# Designing a minibinder against a putative urease

The target is a putative urease from a Nitrosopumilales archaeon.

Target sequence: MILINTFVKGDPDVPPITPKFEYDSSSEKIFLNGVNLIKDRLARNLRINLYETLMLYCAYIVSELRSGKTVASIQENANRILSPDKVMIGVPESIRKIVFDVIIDDRSKEIVTFEEPIPIVNYILIHKSEND

Starting binder: MKSEFSLYYKENDEWEEVVTGTLDVDSPKFLLYLLFIINVFFGPEGDYDLDELAELAQKESDDVTIKKEIDEDGNTEVYVNYYGDKYKYIFKA

Predicted starting complex, target first:
């Protein structure tokens, strides 16, 4: 049984927003159906939103941990999961840092941190000072 | 004034809290920020353009409506209909 609580920190130039998102392996069938739909959207060259991005990241973490990969290895490869052209505008800016609290079999706890997992290619200026 | 909000999405005739955050309710870009948050979290297929969102935030449209109400407790509720999907922001008094 794996439970993941997700915490995000965005670019200072984006309004501070926090998704209500958690993964629970007890609902894994529903979760994996969602992941398959996300993969189908990516295969059709459609961009995915922030919730879909977090779902894909949680699925990646679960798969890698079950394959015996280390947290260090997962973190080192975080920036290879999604490129900027795969996500909607604003997504890279909204997740400059992601912390995943992973609880395995109700006792083991891992912290997985993604630092800047998607580079900002075209900087958005939606939050310019109220004085502009 | 920076105000904390909860954003809800309507699914199966029930409101589900999906985002929390903080917005400056006095910002001239306040309505743009409402649509931006919805798009980055729940955007349908395809891309969006910030200039296009700004125009949508400022005009009346059959596809995009924004309606502000005050509830019994004095909280500001902002209902957004965005291409048939229903959202509600609640800003605490």
């Amino acid at each position: 049984m794996i439970l993941i609580n997700t915490f995000v920190k965005g670019d200072p130039d984006v309004p501070p927003i926090t998704p209500k998102f958690e993964y629970d392996s007890s609902s894994e069938k529903i979760f994996l159906n969602g992941v398959n739909l996300i993969k189908d959207r990516l295969a059709r060259n459609l961009r995915i939103n922030l919730y879909e991005t977090l779902m894909l990241y949680c699925a990646y973490i679960v798969s890698e941990l079950r394959s015996g990969k280390t947290v260090a290895s997962i973190q080192e490869n975080a920036n290879r999961i999604l490129s900027p052209d795969k996500v909607m505008i604003g997504v890279p800016e909204s997740i400059r840092k992601i912390v995943f609290d992973v609880i395995i079999d109700d006792r083991s706890k891992e912290i997985v941190t993604f630092e800047e997992p998607i580079p900002i290619v075209n900087y958005i200026l939606i939050h310019k000072s109220e004085n502009d | 004034m920076k105000s904390e909000f909860s954003l809800y999405y309507k699914e199966n005739d029930e409101w589900e809290e999906v985002v929390t955050g903080t917005l400056d309710v006095d910002s001239p870009k306040f309505l743009l920020y409402l649509l931006f948050i919805i798009n980055v979290f729940f955007g349908p297929e395809g891309d969006y353009d910030l200039d296009e969102l700004a125009e949508l935030a400022q005009k009346e449209s059959d596809d995009v409506t924004i309606k502000k109400e005050i509830d019994e407790d004095g909280n500001t509720e902002v209902y957004v209909n965005y291409y048939g999907d229903k959202y509600k922001y609640i800003f605490k008094a």

All structures and changes in binding described here are computed predictions, not measurements.

## The edge strand and the loop after helix 1

Trial 1 gives the binder arginine in place of Glu17, leucine in place of Glu45 and histidine in place of Asp47, and predicted affinity falls sharply. In the starting design, Glu17 on strand 2 lies against target Lys20, while in the loop Glu45 meets target Leu46 and Asp47 forms a salt bridge with target Arg47. The variant cannot be placed reliably. Removing acids beside basic target residues is a plausible cause, but the mutations cannot be separated.

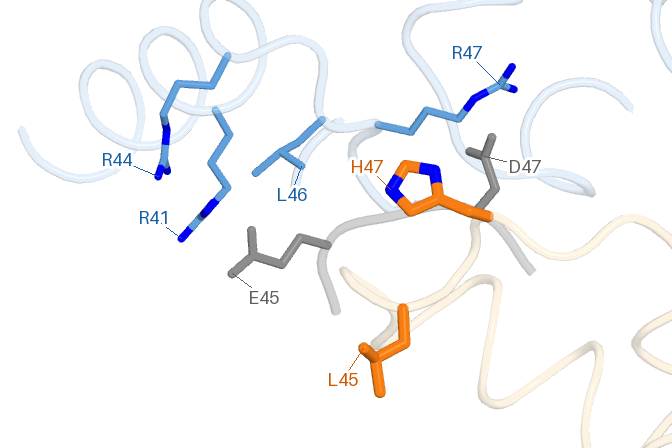
Histidine in place of Asp47 and leucine in place of Glu45, with old side chains gray, new ones orange, and target Arg41, Arg44, Leu46 and Arg47 blue. In every panel, a dashed line is a polar contact in that particular model; the discussion ignores those that don't recur across predictions.

## The face of helix 1

With alanine in place of Val40, the design in trial 2 is far less likely to bind, by the model. The valine packs against target Gly90 and Val91, and its backbone hydrogen-bonds to that of target Leu50. Alanine could make the same bond, yet no convincing complex emerges, suggesting that valine's branched side chain is needed to seat the helix.

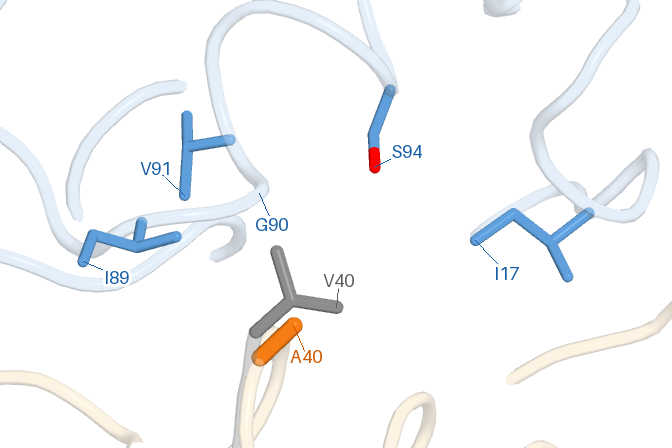
Alanine in place of Val40, near target Ile17, Gly90 and Val91.

Trial 3 combines methionine in place of Phe36 with glutamate in place of Asp47, at a large cost in predicted affinity. The phenylalanine contacts target Val14, Gly90 and Ile126, whereas methionine meets target Leu125 instead. Glutamate preserves the salt bridge to target Arg47, but binder Tyr48 loses its packing and hydrogen bond with target Ile89. Either the missing ring or a loop shifted by the longer acid could be responsible.

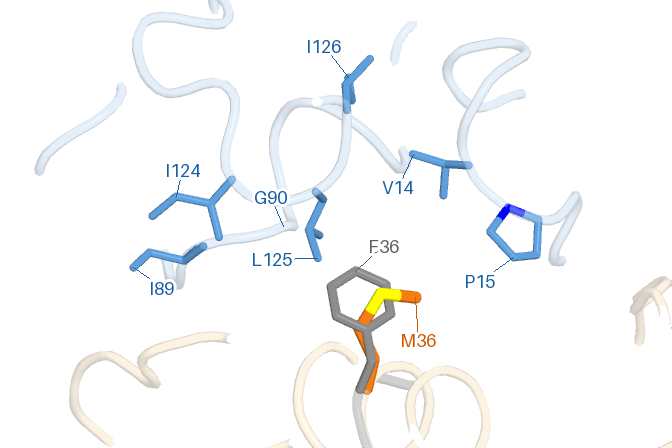
Methionine in place of Phe36, among target Val14, Gly90, Leu125 and Ile126.

Alanine in place of Tyr33, in trial 4, leaves predicted affinity about the same, and the starting design remains the running best. The tyrosine rests on target Pro15 and Ile126, which alanine hardly reaches. Binder Lys29 now packs against that isoleucine, perhaps compensating for the ring.

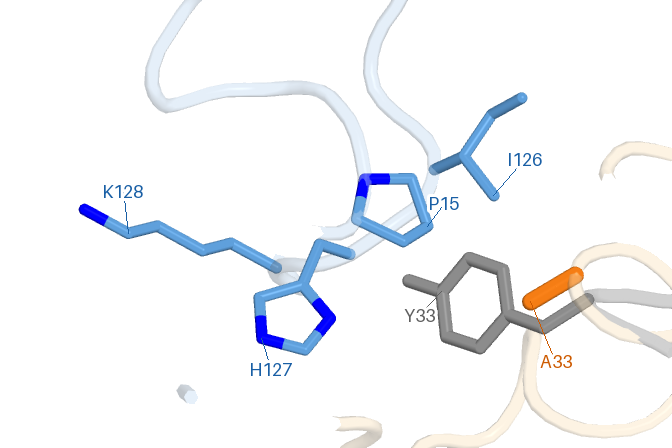
Alanine in place of Tyr33, beside target Pro15 and Ile126.

Trial 5 puts serine in place of Tyr33 and leucine in place of Asn39, and predicted affinity falls. Serine only grazes target Pro15 and Ile126. Leucine, like the asparagine, brushes target Met88, and adds a faint touch on target Asn49. Binder Tyr48 again loses its hold on target Ile89. Since alanine is tolerated at 33, serine's polarity or the new leucine seems a likelier cause than the lost ring alone.

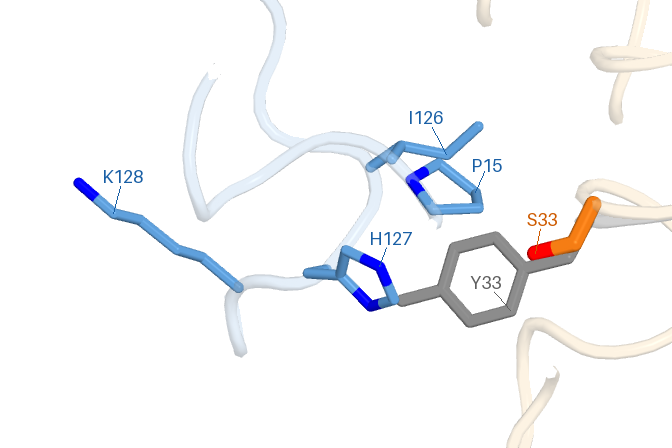
Serine in place of Tyr33, beside target Pro15 and Ile126.

## The loops flanking helix 1

In trial 6, glutamate in place of Lys29 makes the design much less likely to bind, by the model. This loop lysine only skims target Leu125 and Ile126, and the variant has no dependable placement. The charge reversal may matter, but the contacts do not explain the loss.

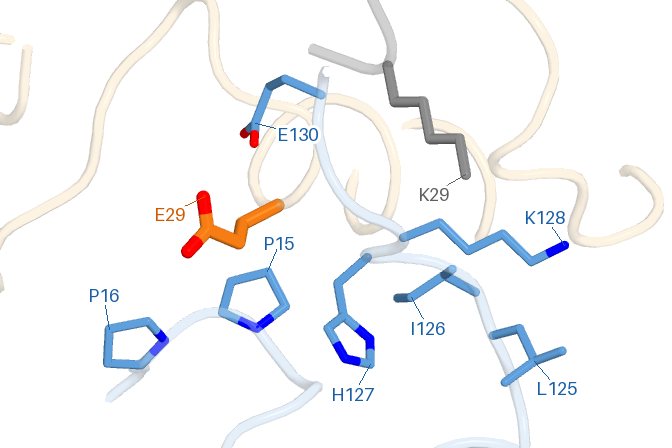
Glutamate in place of Lys29, overlaid on the earlier design's pose, near target Leu125, Ile126, Lys128 and Glu130.

Methionine in place of Gly43, in trial 7, sends predicted affinity steeply down. The glycine's backbone hydrogen-bonds to target Asn49 just beyond helix 1, and the variant finds no clear binding position. Glycine allows backbone angles and close approaches that other residues resist, so this loop may have no room for a side chain.

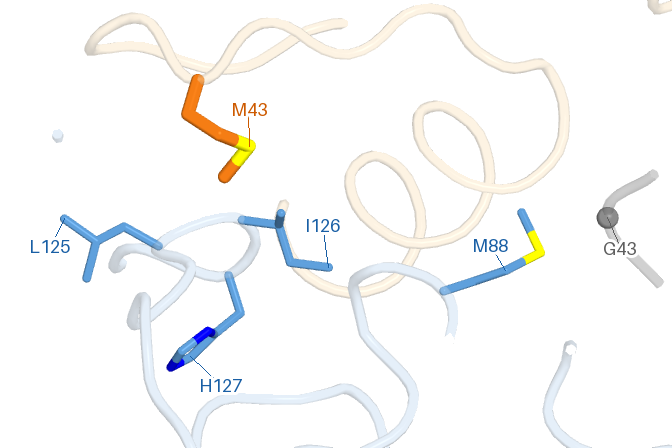
Methionine in place of Gly43, overlaid on the earlier design's pose, near target Met88, Leu125 and Ile126.

Trial 8 pairs lysine in place of Phe5 with serine in place of Lys29, and predicted affinity drops heavily. Phe5, on strand 1, has only marginal contact with target Ile17, as Lys29 does with target Leu125 and Ile126. The new complex is too uncertain to read. A charge at position 5 might disturb the binder's own core, though losing Lys29 could also contribute.

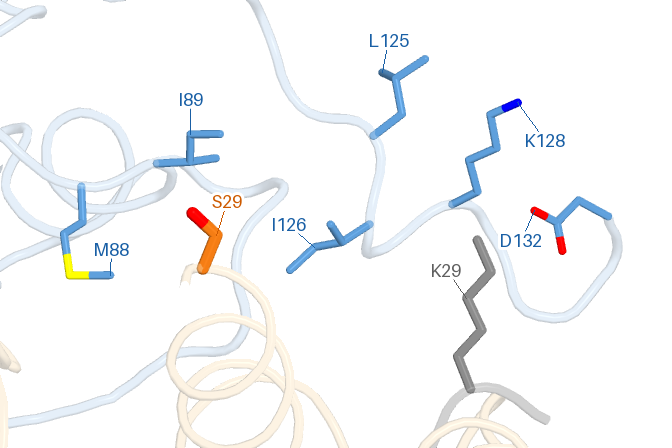
Serine in place of Lys29, overlaid on the earlier design's pose, near target Leu125, Ile126 and Lys128.

## The sheet and the far end of helix 1

Trial 9 introduces isoleucine in place of Phe5, isoleucine in place of Val18 and phenylalanine in place of Tyr48; by the model, binding becomes far less likely. In the running best, Phe5 grazes target Ile17, Val18 pairs its backbone with target Lys20, and Tyr48 lies on target Met88 and Ile89, hydrogen-bonding to the latter's backbone. Losing the tyrosine hydroxyl could break that bond, but without a trustworthy complex none of the mutations can be singled out.

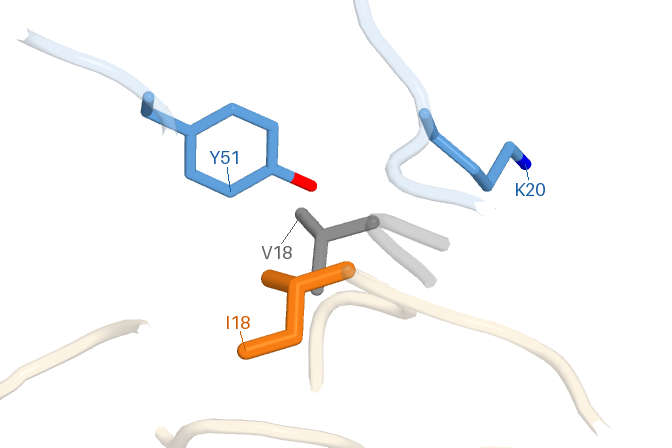
Isoleucine in place of Val18, with target Lys20 and Tyr51.

With histidine in place of Val40, trial 10 shows a large fall in predicted affinity. Valine's fit against target Gly90 and Val91 gives way to an uncertain arrangement. As both the smaller alanine and the larger, more polar histidine fare badly, this site appears to need a compact hydrophobic group of about valine's size.

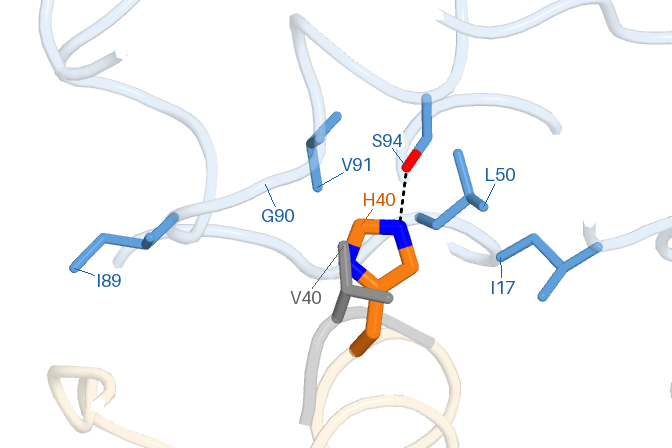
Histidine in place of Val40, among target Leu50, Gly90, Val91 and Ser94.

Trial 11 puts leucine in place of Phe5 and histidine in place of Phe36, and predicted affinity falls a long way. Phe5's light touch on target Ile17 and Phe36's packing against target Val14, Gly90 and Ile126 have no reliable counterparts in the variant. Histidine may be too polar for that patch, although every design altered at position 5 also suffers.

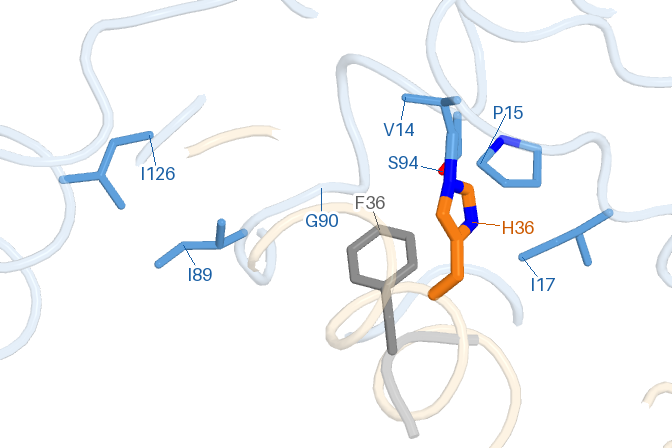
Histidine in place of Phe36, among target Val14, Pro15, Gly90 and Ile126.

Trial 12 brings isoleucine in place of Thr22, leucine in place of Phe41 and asparagine in place of Pro44. Predicted affinity rises, and this becomes the running best. On strand 2, Ile22 keeps the backbone hydrogen bond to target Pro16 and adds packing against it, a natural fit for a nonpolar side chain. On helix 1, Leu41 retains contact with target Ile17, Pro19 and Leu50 and the backbone bond to target Asn49, but gives up packing on target Tyr51.

In the loop, Asn44 brushes target Arg41 as the proline did, without reaching target Met88. Elsewhere, binder Asp51 gains a salt bridge to target Lys128. The added packing and charge pair may both help, but the gain belongs to the mutations as a set.

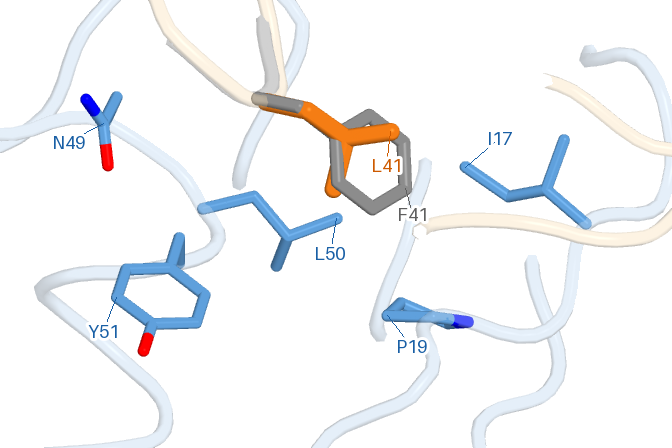
Leucine in place of Phe41, among target Ile17, Pro19, Asn49, Leu50 and Tyr51.

Threonine in place of Phe42, in trial 13, leaves the design far less likely to bind than the running best, by the model. Phe42 scarcely contacts target Asn49, and the variant cannot be positioned with confidence. So light a contact explains little; the ring may support the end of helix 1, where a beta-branched threonine could be unfavorable.

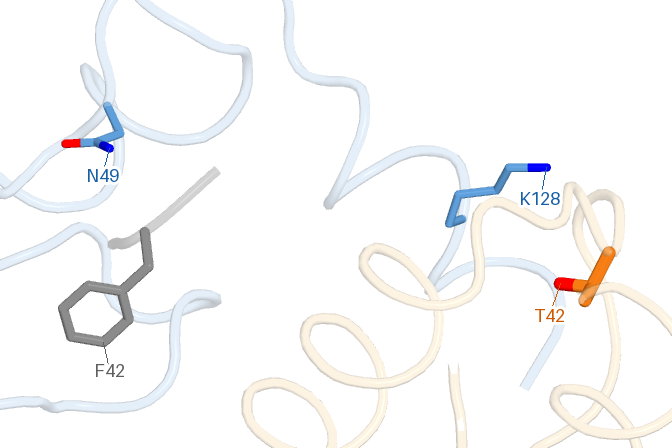
Threonine in place of Phe42, overlaid on the earlier design's pose, with target Asn49 and Lys128.

## Helix 2

Trial 14 puts arginine in place of the binder's Leu50, and predicted affinity rises, so the mutation is carried forward. The leucine lies against target Ile124, Leu125 and Lys128, whereas arginine forms salt bridges with target Asp13 and Glu93. Binder Asp47 also gains a hydrogen bond to the backbone of target Ile89, while binder Asp51 loses its bridge to target Lys128. A long, positive side chain reaching the acidic patch seems worth more than the contacts surrendered.

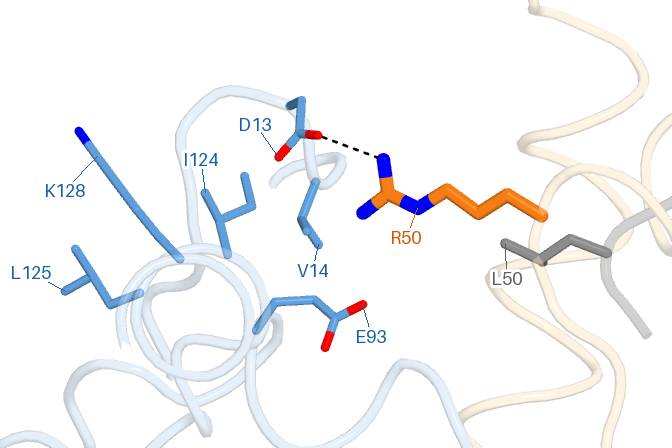
Arginine in place of binder Leu50, with target Asp13, Glu93, Ile124, Leu125 and Lys128.

## Around target Val14 and Pro15

With tryptophan in place of both Tyr33 and Phe36, the design in trial 15 is more likely to bind, by the model, and becomes the running best. Trp33 gives up the hydrogen bond that tyrosine had formed with the backbone of target Asp13, but covers target Val14 as well as Pro15. Trp36 keeps the phenylalanine's current partners, target Val14, Pro15 and Gly90, and binder Ile22 regains packing on target Pro16. Broader rings probably cover this nonpolar stretch more fully, though neither is tested alone.

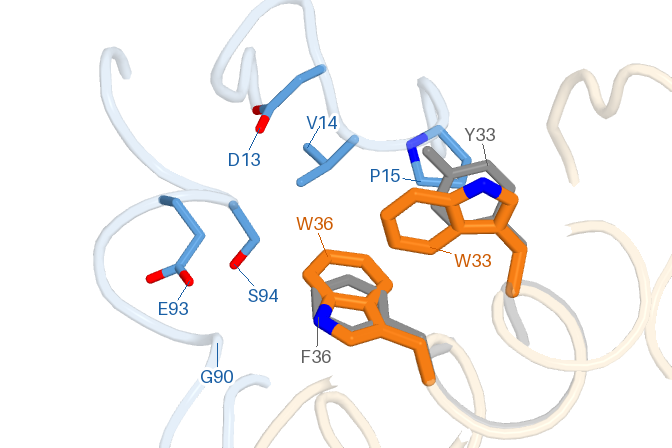
Tryptophan in place of both Tyr33 and Phe36, near target Asp13, Val14, Pro15 and Gly90.

Trial 16 tries isoleucine in place of Leu23 and phenylalanine in place of Asn39; predicted affinity falls, and neither is kept. On strand 2, isoleucine meets target Pro15 just as leucine does, while on helix 1 phenylalanine turns a glancing contact with target Met88 into real packing. However, binder Trp36 loses target Pro15, and binder Asp49 loses target Ile89. The new shapes may unsettle their neighbors enough to outweigh the added contact.

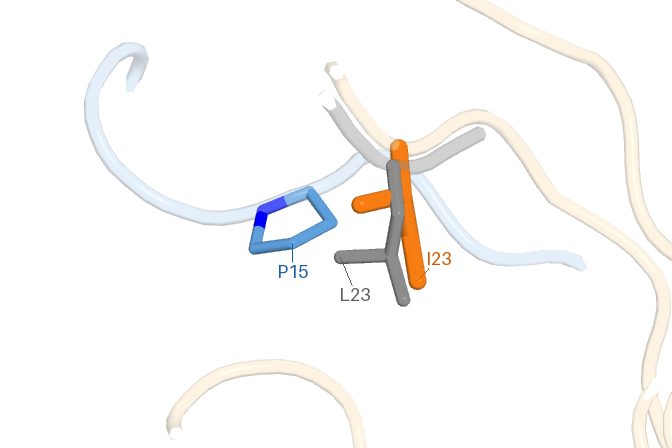
Isoleucine in place of Leu23, beside target Pro15.

## The whole interface

The overall best is the design from trial 15, with far higher predicted affinity than the start and a confidently modelled interface. It carries Ile22, Leu41 and Asn44 from trial 12, Arg50 from trial 14, and Trp33 and Trp36.

Final binder: MKSEFSLYYKENDEWEEVVTGILDVDSPKFLLWLLWIINVLFGNEGDYDRDELAELAQKESDDVTIKKEIDEDGNTEVYVNYYGDKYKYIFKA

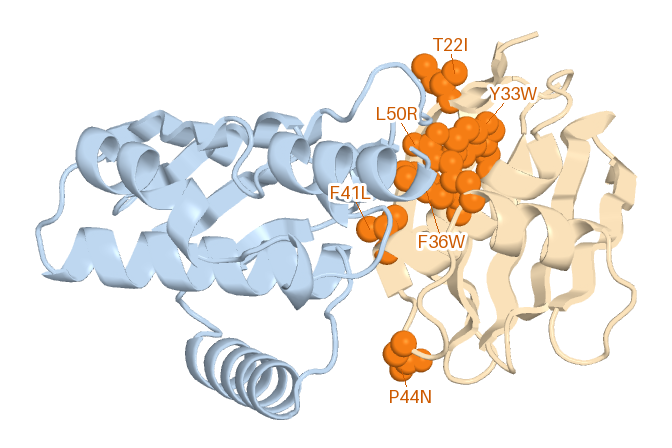
The final complex, with the target pale blue, the binder pale orange and side chains that differ from the start as orange spheres.

The predictions favor a binder whose strand pairs through the backbone at positions 18, 20 and 22 with target Lys20, Thr18 and Pro16, alongside a hydrophobic helix. On that helix they favor large aromatics at 33 and 36 over target Val14 and Pro15, although 33 tolerates alanine in the starting design. Valine suits position 40, against target Gly90 and Val91, and Ile37 and Leu41 cover target Ile17. Phe42, which packs on target Tyr51 in the final complex, and Gly43 are best retained.

Around this core, the predictions favor complementary charges: binder Glu17 at target Lys20, binder Asp47 at target Arg47, and binder Arg50 at target Asp13. They argue against alanine or histidine at 40, threonine at 42, bulk at 43 and an acid at 29. Less certainly, since these mutations come only in combinations, they discourage replacing the binder's Phe5, removing its interface acids, or putting methionine or histidine at 36 or a large hydrophobic side chain at 39.